Editing an antibody Fv against a NUDIX domain protein

The target was a NUDIX domain-containing protein from Halobacteria: METTRHFTATVYVVHDGAVALHRHDRLDMWLAPGGHLDRDELPREAARREVREETGLDVTLLKPETSVEAVAGRELPPAEHVMLFDIDVYPNGEVGHQHVDFVYFGEAEDRDIDPAGDEADADEWEWFAPDGLRSFDELTTEVETLGVEAIAAVERRSA

The starting Fv, with each chain numbered sequentially, was: VH: QVQLQQPGAELVKPGASVKLSCKASGYIFTRSWINWVKQRPGQGLEWIGNILPRRGKIHYNEKFKNKATLTVDTSSSTAYMQLSSLTSDDSAVYYCANEFFTIRYWGQGTLVTVSA VL: DIVMTQAAPSVPVTPGESVSISCRSSKSLKNRTMGNGLYWFLQRPGQSPQLLIYREEIRFSGVPDRFSGSGSGTAFTLRISRVEAEDVGVYYCLQGGSRTDTFGAGTKLELK

All structures and binding outcomes here came from computation, and none was measured.

Design 1 was heavy Y105→L + light D101→E. Heavy Y105 (CDR-H3) had packed on target P91, and light D101 (CDR-L3) had formed a salt bridge with target R26. The result was a large predicted loss. Glutamate kept the bridge, but leucine made no steady contact. Losing the ring against proline may have mattered, although the longer acid could have contributed.

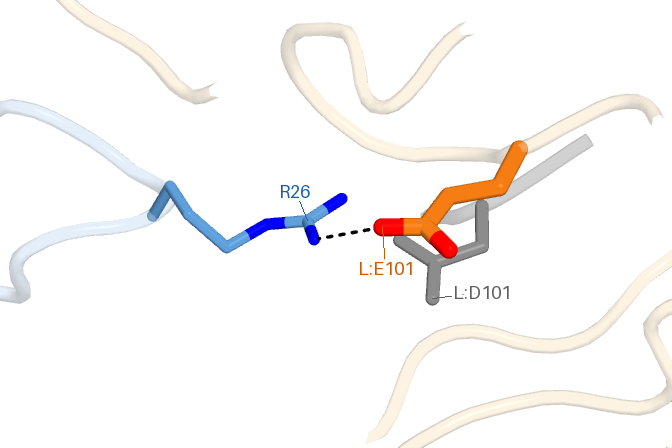
Light D101→E beside target R26, with the old side chain gray, the new one orange and the target blue. Each close-up shows one of several predicted models, with close polar atoms joined by dashes; only those that persist from model to model count as bonds in the text.

Design 2 was light T33→N + light Y54→M. T33 (CDR-L1) had grazed target H24, while framework Y54 had rested on target D88. Predicted affinity was far lower. The model could not place the complex reliably, so there were no contacts to explain the drop.

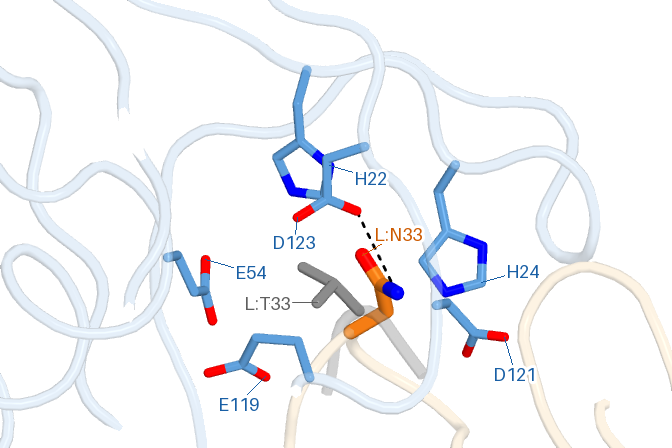
Light T33→N near target H22, H24, E54 and E119.

Design 3 combined heavy N35→G + light Y54→F. N35 (CDR-H1) had lightly touched target R26, and Y54 had packed on target D88. The pair was predicted to be strongly deleterious. Glycine made no steady contact, and phenylalanine packed on target D88 and H97. Heavy R104 gained a salt bridge to D88, but heavy T102 lost its hydrogen bonds there and heavy I103 left target Y90. Either edit may have unsettled CDR-H3.

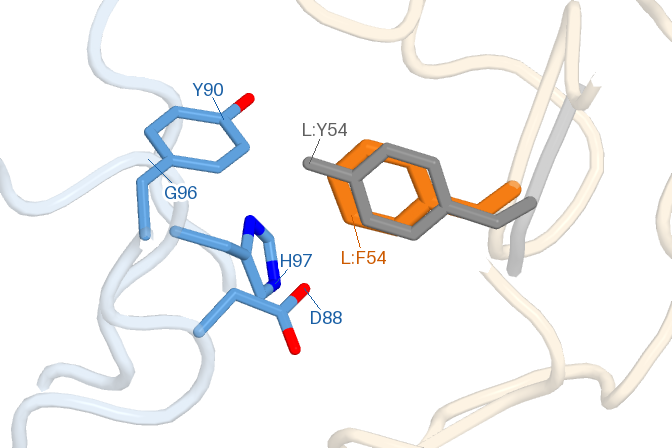
Light Y54→F among target D88, Y90, G96 and H97.

Design 4 was light R32→H + light T33→F, both in CDR-L1. R32 had packed on target G35, and T33 had skimmed target H24. This brought a predicted gain and became the current lead. Histidine hydrogen-bonded to target E50, E54 and E119 and, through its backbone, to target H36. Phenylalanine packed on target L31 and G34. A compact hydrogen-bond donor plausibly suited the acidic cluster while the aromatic ring covered nonpolar surface, but their contributions were not separated.

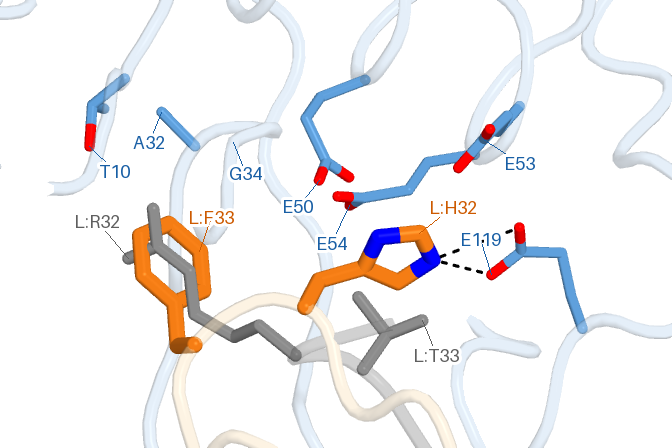
Light R32→H + light T33→F near target G34, E50, E54 and E119.

Design 5 was heavy I103→Y + light Y54→I. I103 (CDR-H3) had lain against target Y90, and Y54 against target D88. By the model, it was much less likely to bind than the current lead. No dependable binding arrangement emerged. Every replacement of Y54 had accompanied a large predicted loss, suggesting a need for tyrosine, though a second edit was always present.

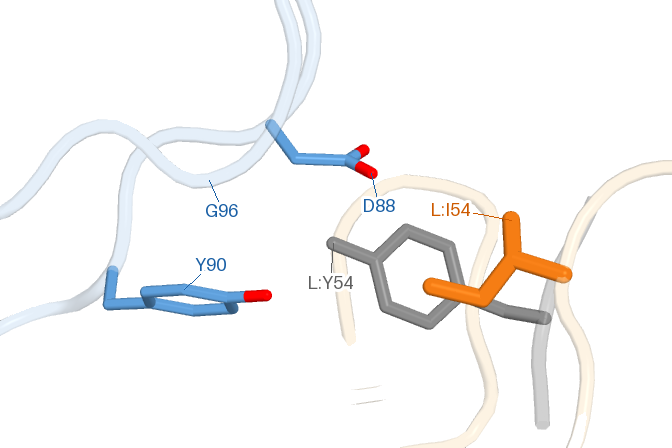
Light Y54→I near target D88, Y90 and G96.

Design 6 paired heavy F100→N + light R99→S. F100 (CDR-H3) had brushed target V89, Y90 and P91. R99 (CDR-L3) had formed a salt bridge with target D25 and a backbone hydrogen bond to target D121. The edits were predicted to be neutral and were not kept. Both new residues touched the target only faintly. The bridge was apparently dispensable, or was offset by new contacts such as heavy F101 on target I87.

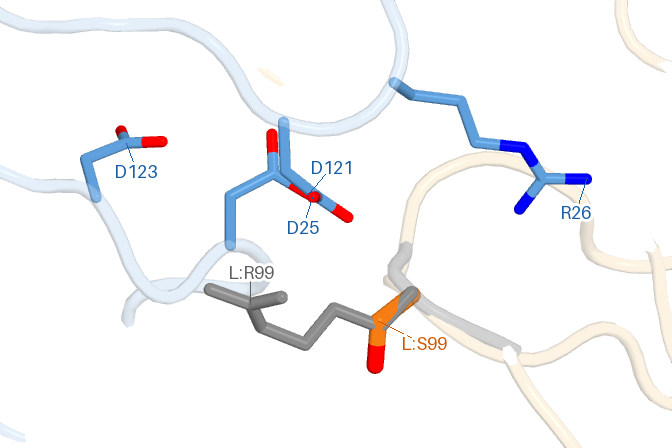
Light R99→S near target D25, R26 and D121.

Design 7 was heavy Y27→R + light T100→S. Y27 (CDR-H1) had made no steady contact, and T100 (CDR-L3) had just reached target R26. Predicted affinity was lower. Arginine also stayed off the target. Backbone hydrogen bonds to R26 shifted from light G96 and S98 to light G97 and S100, an exchange that did not clearly explain the decline.

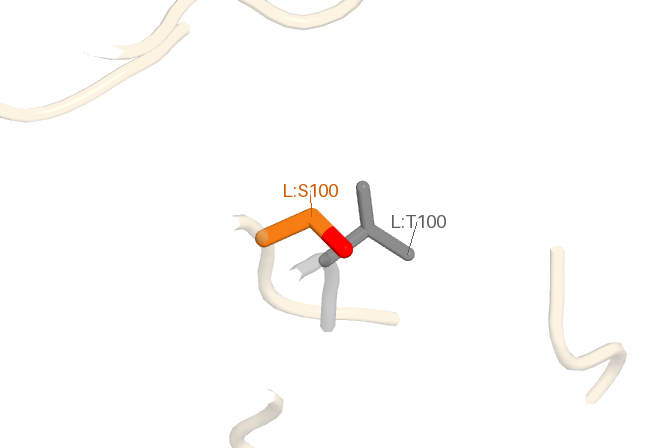
Light T100→S, with no target residue close enough to be drawn.

Design 8 was heavy N50→Q + light H32→Y. N50 (CDR-H2) had grazed target R26, while H32 had hydrogen-bonded to target H36, E50, E54 and E119. A large predicted loss followed. Glutamine remained marginal. Tyrosine instead bonded to target T10 and packed on target L31, G34 and G35, and light F33 lost its contact with G34. The larger ring probably fitted the acidic cluster poorly.

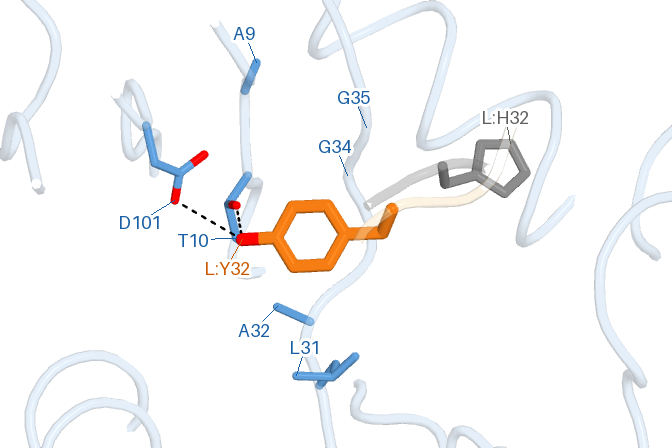
Light H32→Y among target T10, L31, G34 and G35.

Design 9 was heavy F100→H + light N31→D. F100 had skimmed target V89, Y90 and P91, and N31 (CDR-L1) had brushed target H36. The model rated it more likely to bind, and it became the current lead. Heavy H100 only grazed V89, whereas aspartate packed on and hydrogen-bonded to target H24. A carboxylate is a good acceptor for histidine, making this the likelier, though unisolated, cause.

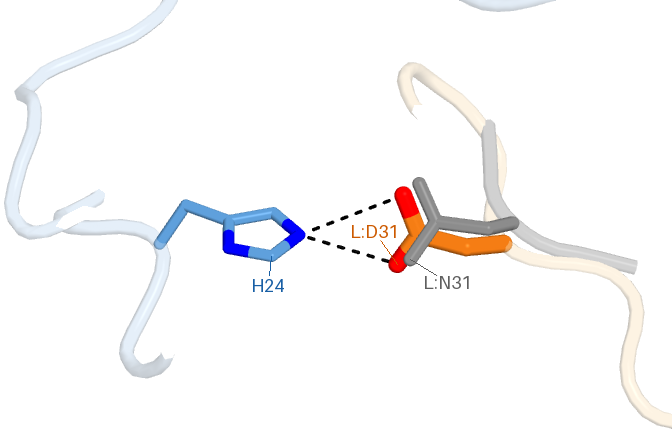
Light N31→D beside target H24.

Design 10 was light G35→Y + light D101→M. G35 (CDR-L1) had lightly touched target H36, and D101 had paired with target R26. Predicted affinity fell steeply. The resulting complex was too uncertain to interpret. Tyrosine may have crowded the loop, and methionine could not supply a countercharge for R26.

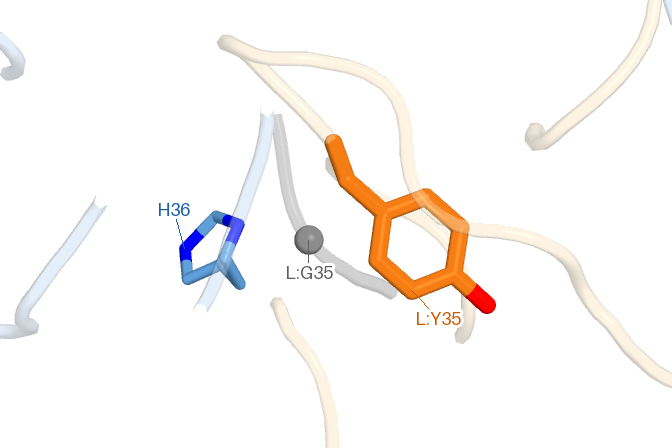
Light G35→Y beside target H36.

Design 11 was heavy H59→W + light H32→R. H59 (CDR-H2) had hydrogen-bonded to target D25, and H32 to target H36, E50 and E119. The combination was predicted to be deleterious. Tryptophan hardly reached D25, and heavy K57 and light R99 also lost contacts there. Arginine formed a salt bridge with target E54 and bonded to target H22 and A32, but lacked histidine's hydrogen bonds. Complementary charge alone seemed insufficient, although the weakened D25 contacts may have shared responsibility.

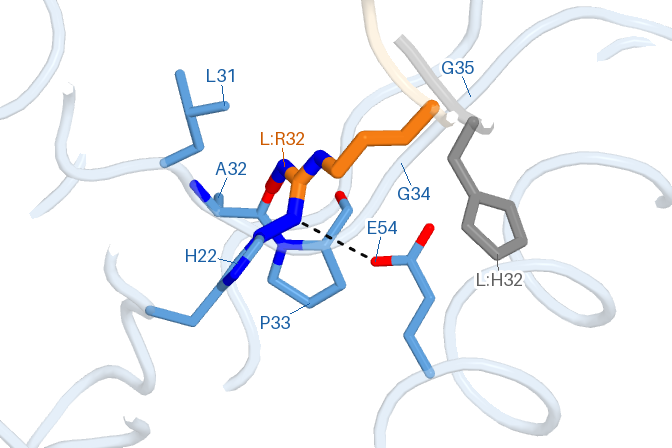
Light H32→R near target H22, A32, P33 and E54.

Design 12 was light E56→A + light G96→T. E56 (CDR-L2) had made no steady contact, and G96 (CDR-L3) had grazed target R26. Predicted affinity was higher, making this the current lead. Alanine stayed clear of the target, while threonine packed on R26. Its small branched side chain may have filled space beside the arginine, though removing an acid near an acidic target could also have helped.

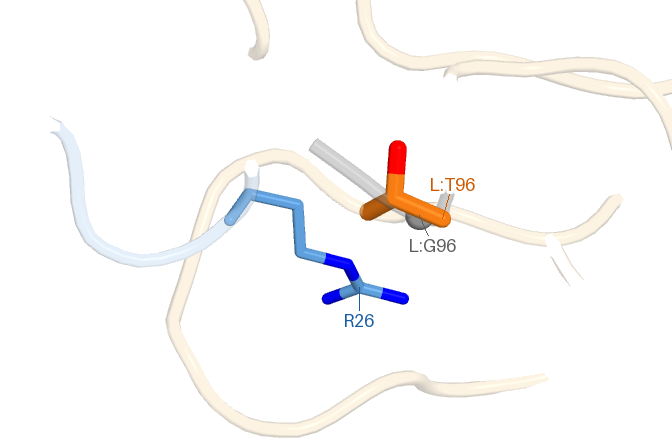
Light G96→T beside target R26.

Design 13 was light F33→I + light M34→S, both in CDR-L1. F33 had packed on target L27, L31 and I87, and M34 on L27. It was less likely to bind, by the model. Isoleucine touched target H24, L27 and L31 but missed I87, serine scarcely reached L27, and light T96 no longer packed on target R26. The smaller side chains probably left the hydrophobic patch underfilled.

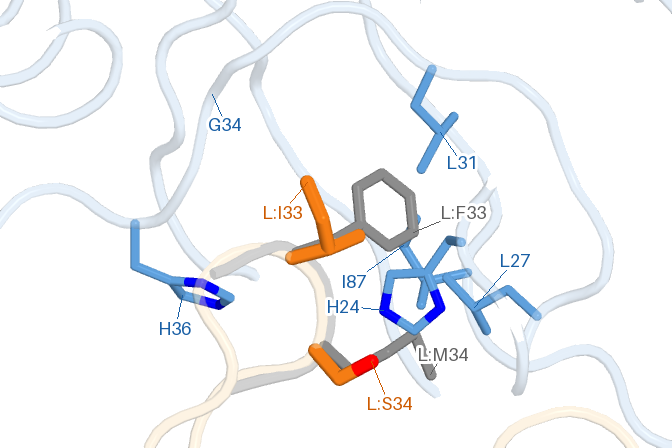
Light F33→I + light M34→S near target H24, L27, L31 and I87.

Design 14 was light G37→T + light G97→R, in CDR-L1 and CDR-L3 respectively. Neither glycine had made steady contact. The outcome was a predicted gain, and this became the current lead. Threonine stayed off the target, and arginine only brushed target E119. Direct contacts explained little, though attraction to nearby acids or stiffer loops were possibilities.

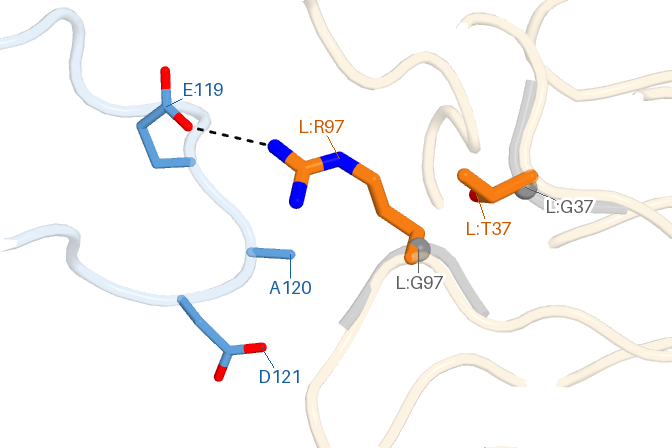
Light G97→R + light G37→T, with target E119, A120 and D121.

Design 15 was light M34→L + light R99→K. M34 had packed on target L27, and R99 had formed a salt bridge with target D25. Predicted affinity was about unchanged, and the current lead stood. Leucine preserved the packing, and lysine touched D25 without the bridge. As in design 6, that bridge appeared optional.

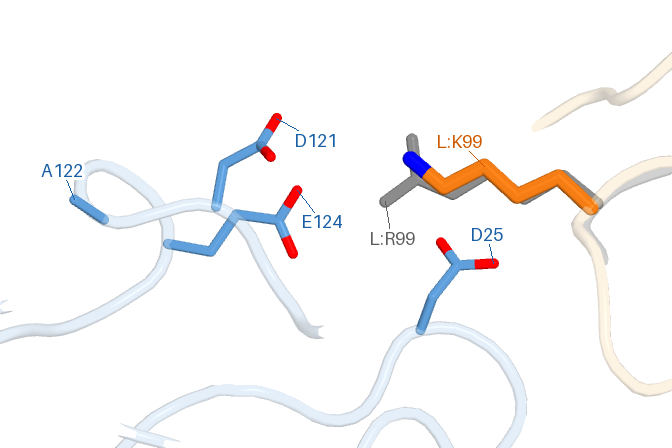
Light R99→K near target D25, D121 and E124.

The best overall was design 14, a large predicted gain over the start, with a confidently modelled interface. It carried heavy F100→H and light N31→D + R32→H + T33→F + G37→T + E56→A + G96→T + G97→R.

Its sequence was: VH: QVQLQQPGAELVKPGASVKLSCKASGYIFTRSWINWVKQRPGQGLEWIGNILPRRGKIHYNEKFKNKATLTVDTSSSTAYMQLSSLTSDDSAVYYCANEHFTIRYWGQGTLVTVSA VL: DIVMTQAAPSVPVTPGESVSISCRSSKSLKDHFMGNTLYWFLQRPGQSPQLLIYRAEIRFSGVPDRFSGSGSGTAFTLRISRVEAEDVGVYYCLQTRSRTDTFGAGTKLELK

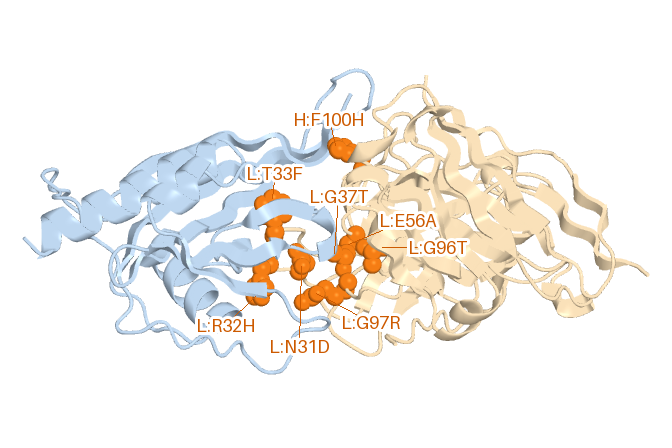
The final complex, with the target pale blue, the binder pale orange and side chains differing from the start as orange spheres.

The predictions favored a CDR-L1 matched to neighboring polar and nonpolar surfaces: aspartate at light 31 for target H24, histidine at light 32 for the acids around target E50 and E119, and phenylalanine at light 33 for target L27, L31 and I87. Methionine or leucine served at light 34.

They also favored surrounding target R26 with acids at heavy 99 and light 101 and packing from heavy W33 and light T96. Heavy R55, K57 and H59 supplied charge and hydrogen bonds for target D25 and D28. Light Y54, light R55 and heavy T102 met target D88, while the rings of light F60 and heavy Y105 covered target Y90 and P91. Heavy 100 and light 99 tolerated substitution.

The predictions argued against replacing light Y54 or D101, putting tyrosine or arginine at light 32, shrinking light 33 and 34 together, and adding bulk at light 35. Because every design carried two edits, these preferences for single positions remained inferences.